# A nanobody against a plant peptidylprolyl isomerase

The target was a peptidylprolyl isomerase from a flowering plant (Mesangiospermae), possibly only one domain of the full protein. Enzymes of this class catalyse cis–trans isomerisation of the peptide bond preceding proline.

Target sequence: MQREKGTEAVVAPLPASSHLCRRRHTSRCHRCRCSLSSQPLGVVAPLTVSFDIASGVEKESWDMSTPEKIEAAGKKKEDGNALFKAGKYARAAKRYEKAVKYIEYDSSFGEEEKKQAKALKVACNLNDAACKLKLKEYKQAEKLCTKVLELESRNVKALYRRAQAYIQLADLDLAEFDIKKALEIDPDNR

The binder was a nanobody (VHH) of 121 residues.

Starting design: QVQLVETGGGSVQAGDSLTLSCAASERISSLKAIGWYRQVPGKEREPVAALHIDTGRTNYADSVEGRFTISRDNAKNTMYLRMSSLKPEDTAVYYCAAMDSGNSNGRFGYWGQGTQVTVSS

Co-folded model of the target and the binder:
């Protein structure tokens, strides 16, 4: 489960034969030349269907426990932070979005786990919104800040970032709404 | 032109609830945003609640969050402000407002005449 950092790489698969044929779709058909000696094992997996989660690999992804989901979300958040510092905002945004997906359905989480998941969702959505502002994707930045405000209605960073998005979308009275609320909450942060 | 008419204001006691209504002369579903503002005499008008029509997203002033709810009914072409747990500090003239979807300035350009809400201790 280890790769450089973060998620387990690759896949697996196959016992067999071959490394040379590392079982990507392209190589599983390379057996034409050596068809006599080592046949692929039936790598069959209709690609379209395999990607639909119907294959047995998808059942393994349903096996993650709540602590594993929270840990995976935290690692993806760290990956996003590193990409953000490197100025790779589109890639950082994708990592933050993956982090949130691990923990978006938390109705079965315990109380401490819901608190941890909430904190991760807030941090990841705020950071994703910052990426979207850098990428000039202002409608998405507004949406992400709104998700944060649904969890923490007094989150001043989310209010200011949503106001920045509203200004660029030319929704000036909505931006003023957010700015005035932020000043009511923390009057010296201006 | 969007014409807005508020109703539902009145005098109530602290702790009571009151719902304001605002009928619009054009379809609310074609607006960009709707909102409620209030003004105490001698003070500037302040935002209370807003609803972005496309996304359904809301914003509330910190002083009313958790107590007030903005909503709309497209079939009746009416927006609402449900105010609960009212306090004397909520005493004000309340205005509904609308932002036209074609407005390039992003300002609430249409306003009602206002309705008085008075909350006694």
């Amino acid at each position: 489960m280890q790769r450089e950092k973060g998620t387990e790489a690759v896949v697996a698969p196959l016992p067999a034969s071959s490394h040379l044929c590392r079982r990507r779709h392209t190589s599983r058909c390379h057996r034409c030349r050596c068809s006599l000696s080592s046949q692929p094992l039936g790598v069959v997996a209709p690609l379209t269907v395999s990607f639909d989660i119907a294959s047995g690999v998808e059942k393994e992804s349903w096996d993650m426990s709540t602590p594993e989901k929270i840990e995976a979300a935290g690692k993806k958040k760290e990956d996003g932070n590193a990409l953000f510092k490197a100025g790779k905002y589109a890639r950082a945004a994708k990592r933050y979005e993956k982090a949130v997906k691990y923990i978006e359905y938390d109705s079965s989480f315990g109380e401490e786990e819901k608190k941890q998941a909430k904190a991760l969702k807030v941090a990841c959505n705020l950071n994703d919104a910052a990426c979207k502002l850098k990428l000039k994707e202002y409608k998405q930045a507004e949406k992400l800040c709104t998700k944060v405000l649904e969890l923490e209605s007094r989150n001043v960073k989310a209010l200011y970032r949503r106001a920045q998005a509203y200004i660029q979308l030319a929704d000036l009275d909505l931006a003023e709404f957010d700015i005035k609320k932020a000043l009511e909450i923390d009057p010296d942060n201006r | 032109q969007v014409q807005l008419v508020e109703t539902g204001g009145g005098s109530v006691q602290a702790g009571d609830s009151l719902t304001l209504s605002c009928a619009a002369s054009e379809r609310i579903s074609s607006l960009k945003a709707i909102g409620w503002y209030r003004q105490v005499p001698g003070k500037e008008r302040e935002p209370v609640a807003a609803l972005h029509i496309d996304t359904g997203r809301t914003n509330y002033a910190d002083s009313v969050e958790g107590r007030f709810t903005i909503s709309r009914d497209n079939a009746k072409n009416t927006m609402y402000l449900r105010m609960s747990s009212l306090k004397p500090e909520d005493t004000a003239v309340y205005y509904c407002a609308a932002m036209d979807s074609g407005n390039s300035n992003g300002r609430f350009g249409y306003w009602g005449q206002g309705t008085q809400v008075t909350v006694s201790s």

The site was mostly helical, running along the target from Leu172 to Ile185 and taking in Glu142, Thr146, Arg162 and Tyr166. Loops supplied Ser153, Arg154, Ala170 and Asp171. In the starting model, the nanobody's CDR3 lay along target residues 170–173, CDR1 met Asp171, CDR2 reached from Glu142 to Asp178, and the framework covered Phe177 and the helix beyond it.

Numbering is sequential along each chain rather than by an antibody scheme, so residues up to 121 below are the binder's and higher numbers are the target's. All structures, and every verdict on whether binding rose, fell or held, were computed rather than measured.

## 1. H52R + R57S + S101R

This variant outperformed the starting design in silico by a wide margin. In CDR2, His52 had rested against the target's Leu174 while Arg57 formed a salt bridge with Glu142. The new Arg52 took over that salt bridge and hydrogen-bonded to Tyr166, leaving the small Ser57 only grazing Thr146 and Arg162. Position 101 in CDR3 made no lasting contact as either serine or arginine. Elsewhere, the binder's Asn59 gained a hydrogen bond to Lys181, and Tyr37 lost contact with Phe177.

Position 52 may be the better place from which to reach Glu142, and removing Arg57 may have eased repulsion from the target's Lys143 and Arg162. No edit could be credited alone, and all three went into the current lead.

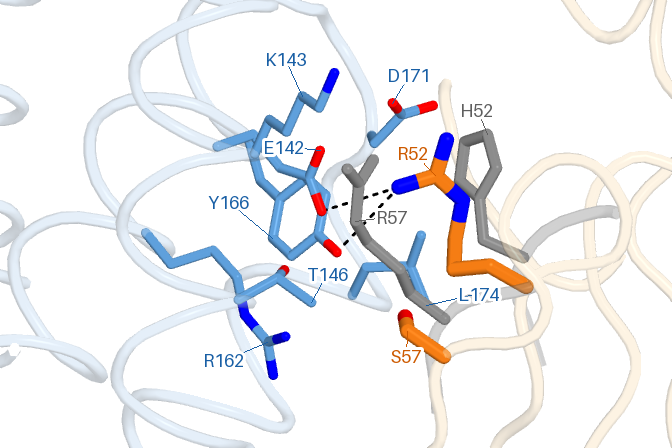
H52R and R57S near Glu142, Thr146, Arg162 and Tyr166, with old side chains in gray, new ones in orange and target residues in blue. Throughout, dashed lines are the polar contacts of just the one model drawn; the text goes by what most predictions agree on, which may be fewer bonds.

## 2. R107P

With R107P, the design heavily underperformed the current lead in silico. Arg107 in CDR3 had lain against the target's Asp173 and formed a salt bridge with it, whereas proline hardly reached it. The neighbouring Gly106 lost its backbone hydrogen bonds to Leu172 and Asp173, and the Asn59–Lys181 bond went too, although Tyr37 returned to Phe177. Proline has no charge or amide hydrogen and restricts the backbone, so it probably disturbed both the ion pair and the shape of the loop. Arg107 stayed.

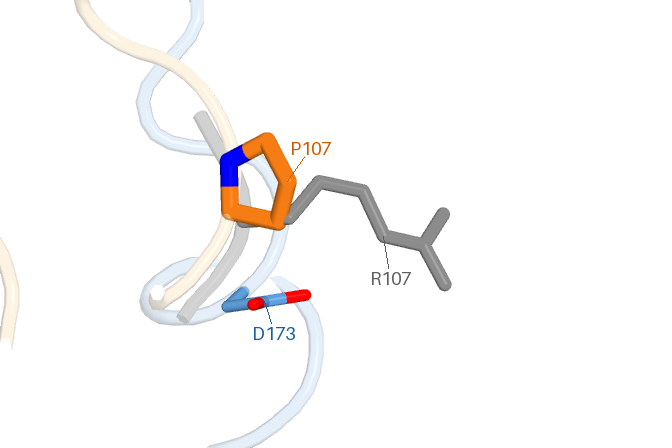
R107P beside the target's Asp173.

## 3. N59S + F108S

The double serine variant underperformed in silico and was set aside. Asn59 in CDR2 had touched the target's Phe177 while hydrogen-bonding to Asp178 and Lys181. Ser59 kept the ring contact but bonded to Arg162 instead. In CDR3, Ser108 still hydrogen-bonded to Asp173, but lacked the phenylalanine's packing against Asp173 and Leu174.

New contacts from the binder's Arg52 to Leu174 and Met99 to Asp173 evidently did not compensate. Either the shorter polar reach at 59 or the missing bulk at 108 could have been responsible.

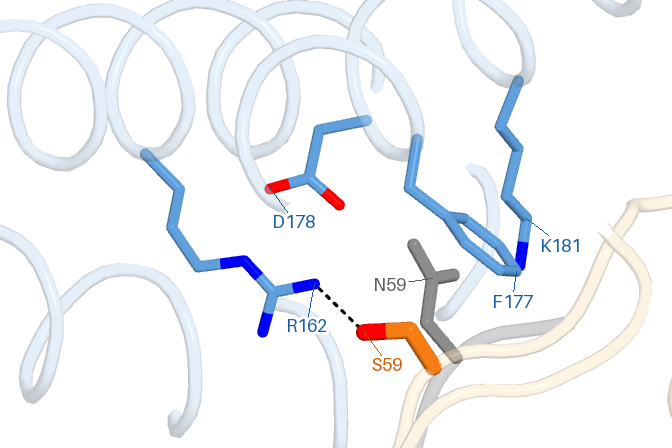
N59S among the target's Arg162, Phe177, Asp178 and Lys181.

## 4. G106K

G106K performed on a par with the current lead in silico. Gly106 had paired its backbone with those of the target's Leu172 and Asp173. Lysine kept the Leu172 bond, lost the one to Asp173 and added contact with Ala170, which looked like an even trade. It formed no salt bridge despite the acidic residues nearby. The position could therefore accommodate a long side chain in this setting, but glycine was retained.

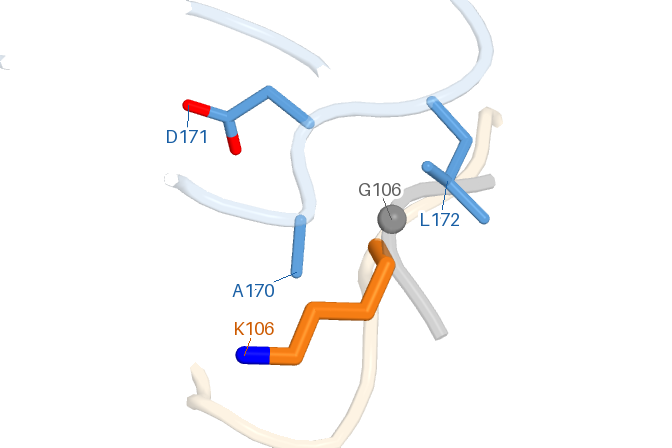
G106K next to the target's Ala170, Asp171 and Leu172.

## 5. N103S

The N103S variant outperformed the current lead in silico and replaced it. Neither asparagine nor serine at this CDR3 position held any persistent contact with the target, so the interface did not explain the gain. An effect on the loop's own conformation is possible.

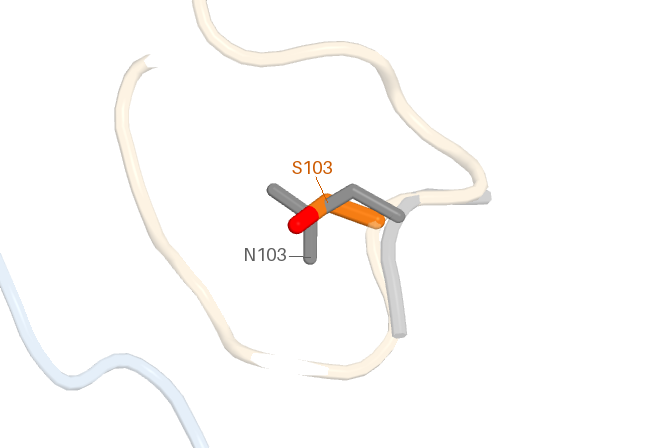
N103S, with no target residue close enough to be drawn.

## 6. M99I + S104P

Together, these CDR3 edits outperformed the current lead in silico, and both were carried forward. Met99 had only brushed the target's Asp173 and Leu174, whereas Ile99 settled against Leu174. Position 104 remained at the fringe of Ala170. The backbone hydrogen bond to Leu172 shifted from the binder's Gly106 to Asn105.

A branched, less flexible hydrophobic side chain suits an exposed leucine, and proline may have steadied the loop. Unlike position 107, position 104 had no salt bridge to give up. The two contributions could not be separated.

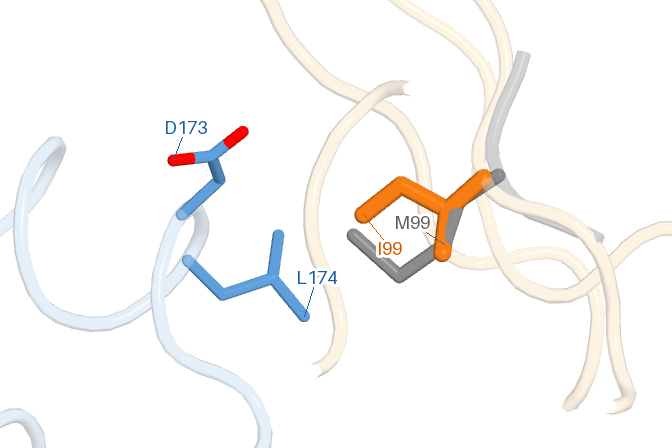
M99I beside the target's Asp173 and Leu174.

## 7. K32H + R52N + R107H

This combination underperformed in silico and was dropped. In CDR1, Lys32's salt bridge with the target's Asp171 became a hydrogen bond from histidine. Asn52 kept the contact with Leu174 but lost Glu142 and Tyr166. His107 still lay against Leu172 and Asp173, but offered a hydrogen bond to Asp173 where arginine had formed salt bridges with Asp173 and Glu176.

The binder's Ser57 picked up Glu142, Ala33 met Leu174 and Tyr37 met Phe177, while Asn59 let go of Lys181. Each edit removed a positive charge facing a carboxylate, and largely neutral replacements seemed an inadequate substitute.

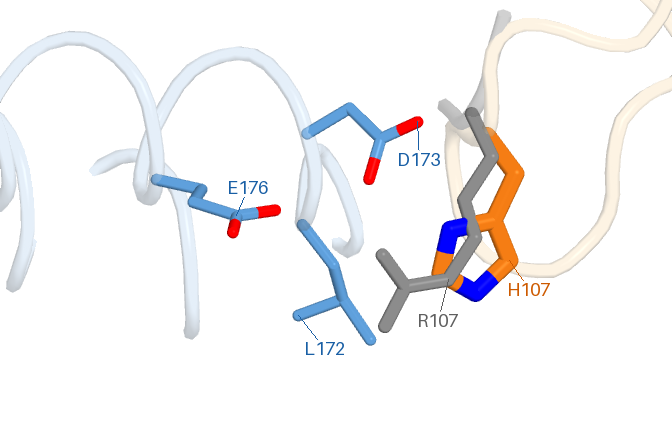
R107H near the target's Leu172, Asp173 and Glu176.

## 8. R52F + G106R

The pair underperformed badly in silico and was not kept. The variant could not be placed reliably on the target, so its contacts were unknown. Phenylalanine could supply neither Arg52's salt bridge to Glu142 nor its hydrogen bond to Tyr166. Arginine might have disturbed Gly106's backbone pairing with Ala170 and Asp173, though the earlier tolerance of lysine argued against blaming size alone.

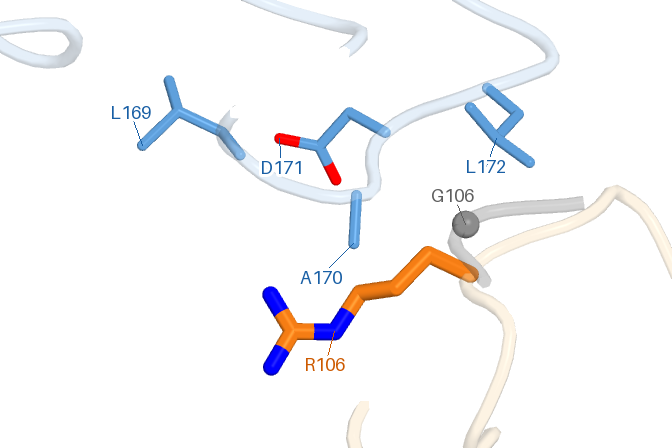
G106R near the target's Ala170, Asp171 and Leu172, with the variant laid onto the earlier design's pose.

## 9. R52K + S57G

In silico, this variant roughly matched the current lead, which stayed in place. Lys52 preserved the salt bridge with the target's Glu142, added one with Asp171, and lay against Tyr166 and Leu174, though without the hydrogen bond to the tyrosine. Gly57 was as peripheral as serine had been. Nearby, the binder's Ala33 touched Leu174 and the backbone of Thr58 bonded to Arg162, but Asp54 came close to the like-charged Glu142.

The result suggested that a positive charge on a long side chain mattered more at 52 than arginine specifically.

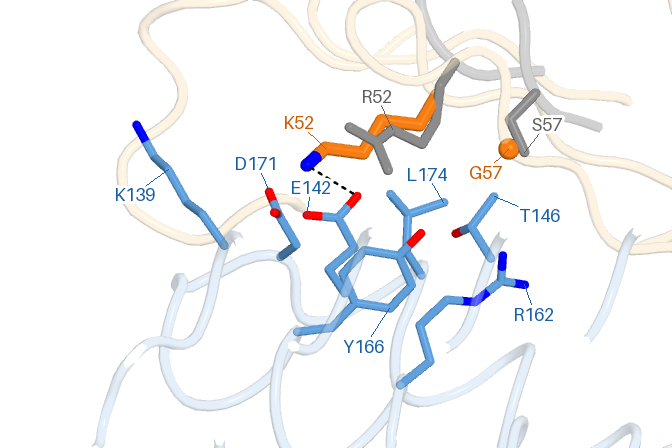
R52K and S57G near the target's Glu142, Thr146, Arg162, Tyr166 and Asp171.

## 10. D54N + F108R

These edits underperformed the current lead in silico by a large margin and were discarded. No trustworthy binding arrangement emerged. Asp54 in CDR2 had made no regular contact, while Phe108 had rested against the target's Asp173 and bonded to it through the backbone. Suspicion therefore fell more on F108R, without proof. Adding a positive charge near an acidic residue was clearly no guarantee of a predicted gain.

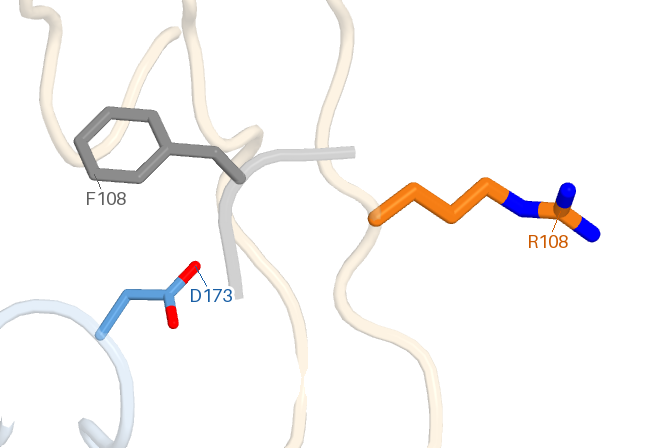
F108R beside the target's Asp173, with the variant laid onto the earlier design's pose.

## 11. R52E + S57D

A steep drop followed, with the variant underperforming in silico and the current lead unchanged. Glu52 retained the Tyr166 hydrogen bond and the Leu174 contact, but now faced the target's Glu142 and Asp171 with the same charge. Asp57 bonded to Thr146 yet sat close to Glu142 and Glu150. The binder's Tyr37 and Phe108 gained contact with Phe177, and Asn59 lost Lys181.

Repulsion was the likeliest explanation, since a salt bridge had given way to a cluster of carboxylates.

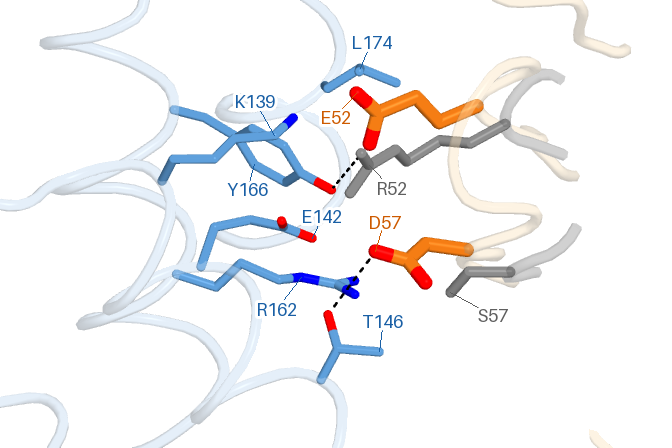
R52E and S57D near the target's Glu142, Thr146, Tyr166 and Leu174.

## 12. R52Y + N105W + R107H

The aromatic variant strongly underperformed in silico and went no further. Tyr52 lay against the target's Glu142, Tyr166 and Leu174 and hydrogen-bonded to Asp171, but could not form a salt bridge. Trp105 kept the backbone bond to Leu172 and added packing there. His107 again replaced the ion pairs to Asp173 and Glu176 with a hydrogen bond to Asp173.

The binder's Lys32, Ala33 and Thr55 gained contacts, while in the framework Asp62 lost Ile185 and Glu65 lost its hydrogen bond to Ser153. Extra packing apparently could not make up for the missing charges, although the tryptophan may have carried a cost of its own.

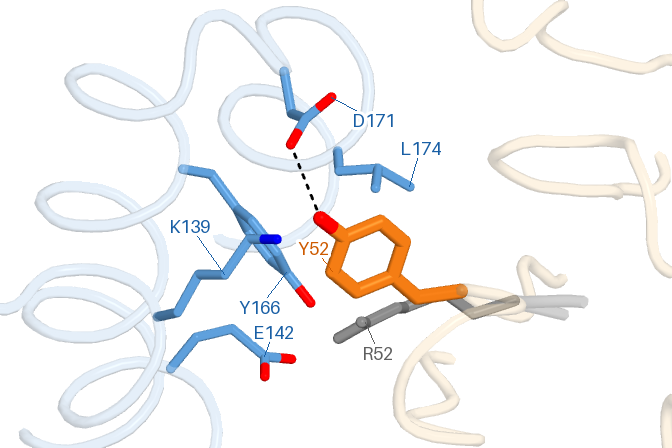
R52Y among the target's Glu142, Tyr166, Asp171 and Leu174.

## 13. K32N + G106N

With both asparagines, the design underperformed severely in silico and was rejected. Its position on the target was too uncertain to read contacts from. K32N removed the charge that had paired with the target's Asp171, and G106N altered a residue whose backbone had bonded to Ala170 and Asp173. The lost salt bridge was a plausible cause, but asparagine at 106 was never tested alone.

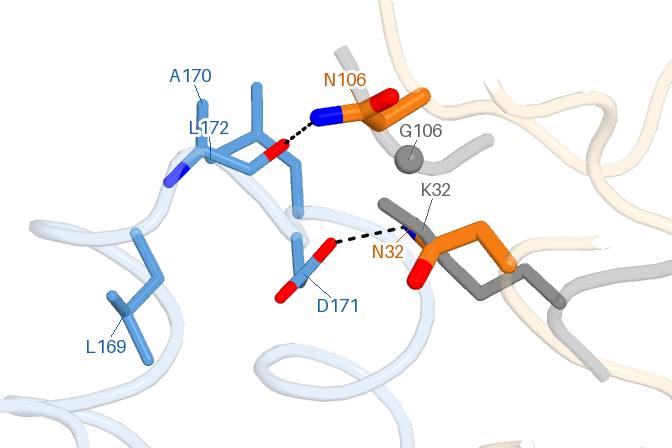
K32N and G106N near the target's Ala170, Asp171 and Leu172.

## 14. T55V + I99E

This variant fell far short, underperforming in silico and leaving the current lead in place. Position 55 in CDR2 had no sustained contact before or after. Glu99 gave up isoleucine's packing against the target's Leu174 and brought a negative charge close to Asp171. The backbone bond to Leu172 moved back from Asn105 to Gly106, and Phe108 lost its packing against Asp173. The contacts pointed to I99E as the likelier cause, with an acid poorly suited to a spot between a leucine and an aspartate.

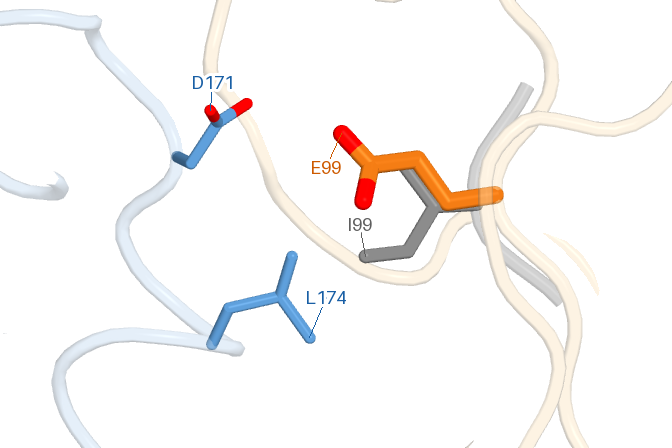
I99E near the target's Asp171 and Leu174.

## 15. D54Y + N59E

D54Y + N59E underperformed in silico and was not adopted. Tyr54, like the aspartate, stayed clear of the target. Glu59 kept the Phe177 contact and formed a salt bridge with Arg162, but lost the hydrogen bonds to Asp178 and Lys181 and sat near Asp178's negative charge. The binder's Arg52 gained a hydrogen bond to Thr146 but approached the like-charged Arg162. A neutral amide, able to donate and accept hydrogen bonds, probably suited this mixed-charge patch better.

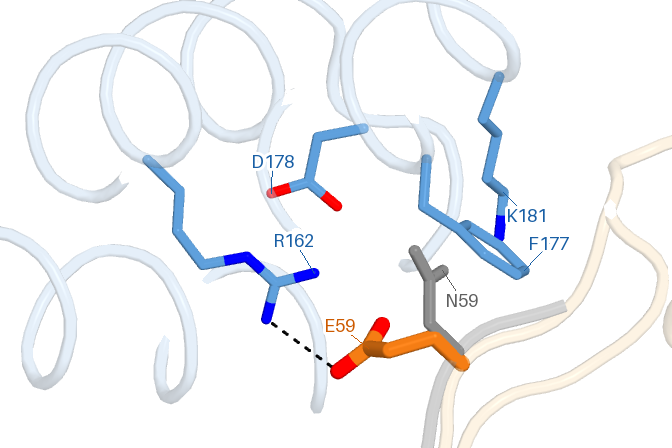
N59E among the target's Arg162, Phe177, Asp178 and Lys181.

## The best design and what the target wants

The best design was variant 6, carrying H52R + R57S + M99I + S101R + N103S + S104P. It far outperformed the starting design in silico, and its interface was predicted with confidence.

Final sequence: QVQLVETGGGSVQAGDSLTLSCAASERISSLKAIGWYRQVPGKEREPVAALRIDTGSTNYADSVEGRFTISRDNAKNTMYLRMSSLKPEDTAVYYCAAIDRGSPNGRFGYWGQGTQVTVSS

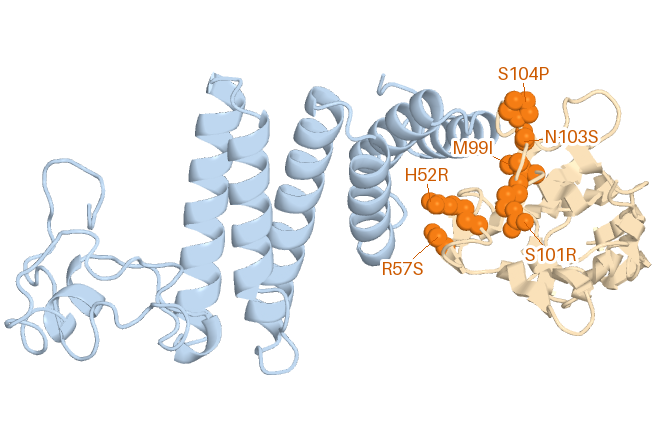
The whole final complex, with the target in pale blue, the binder in pale orange and side chains that differ from the start as orange spheres.

The predictions favor positive charges placed against the target's acidic residues: arginine or lysine at binder position 52 for Glu142, Lys32 for Asp171, and Arg107 for Asp173 and Glu176. They also favor a CDR3 whose backbone at 105–108 can hydrogen-bond to Ala170, Leu172 and Asp173, with hydrophobic support from Ile99 against Leu174 and from Phe108. Asn59 appears to suit the patch formed by Phe177, Asp178 and Lys181, and a small neutral residue suffices at 57.

The rest of the modelled interface came from binder residues that were never edited. Pro47 and Ala50 covered Phe177, Tyr60 and Glu65 engaged Lys181, and Asp62 met Arg154, Glu184 and Ile185.

The predictions argue against proline at 107, acids at 52, 57, 59 or 99, loss of the positive charges at 32, 52 and 107, and replacement of Phe108 with serine or arginine. Only the proline was tested alone, so the other warnings rest on combined edits.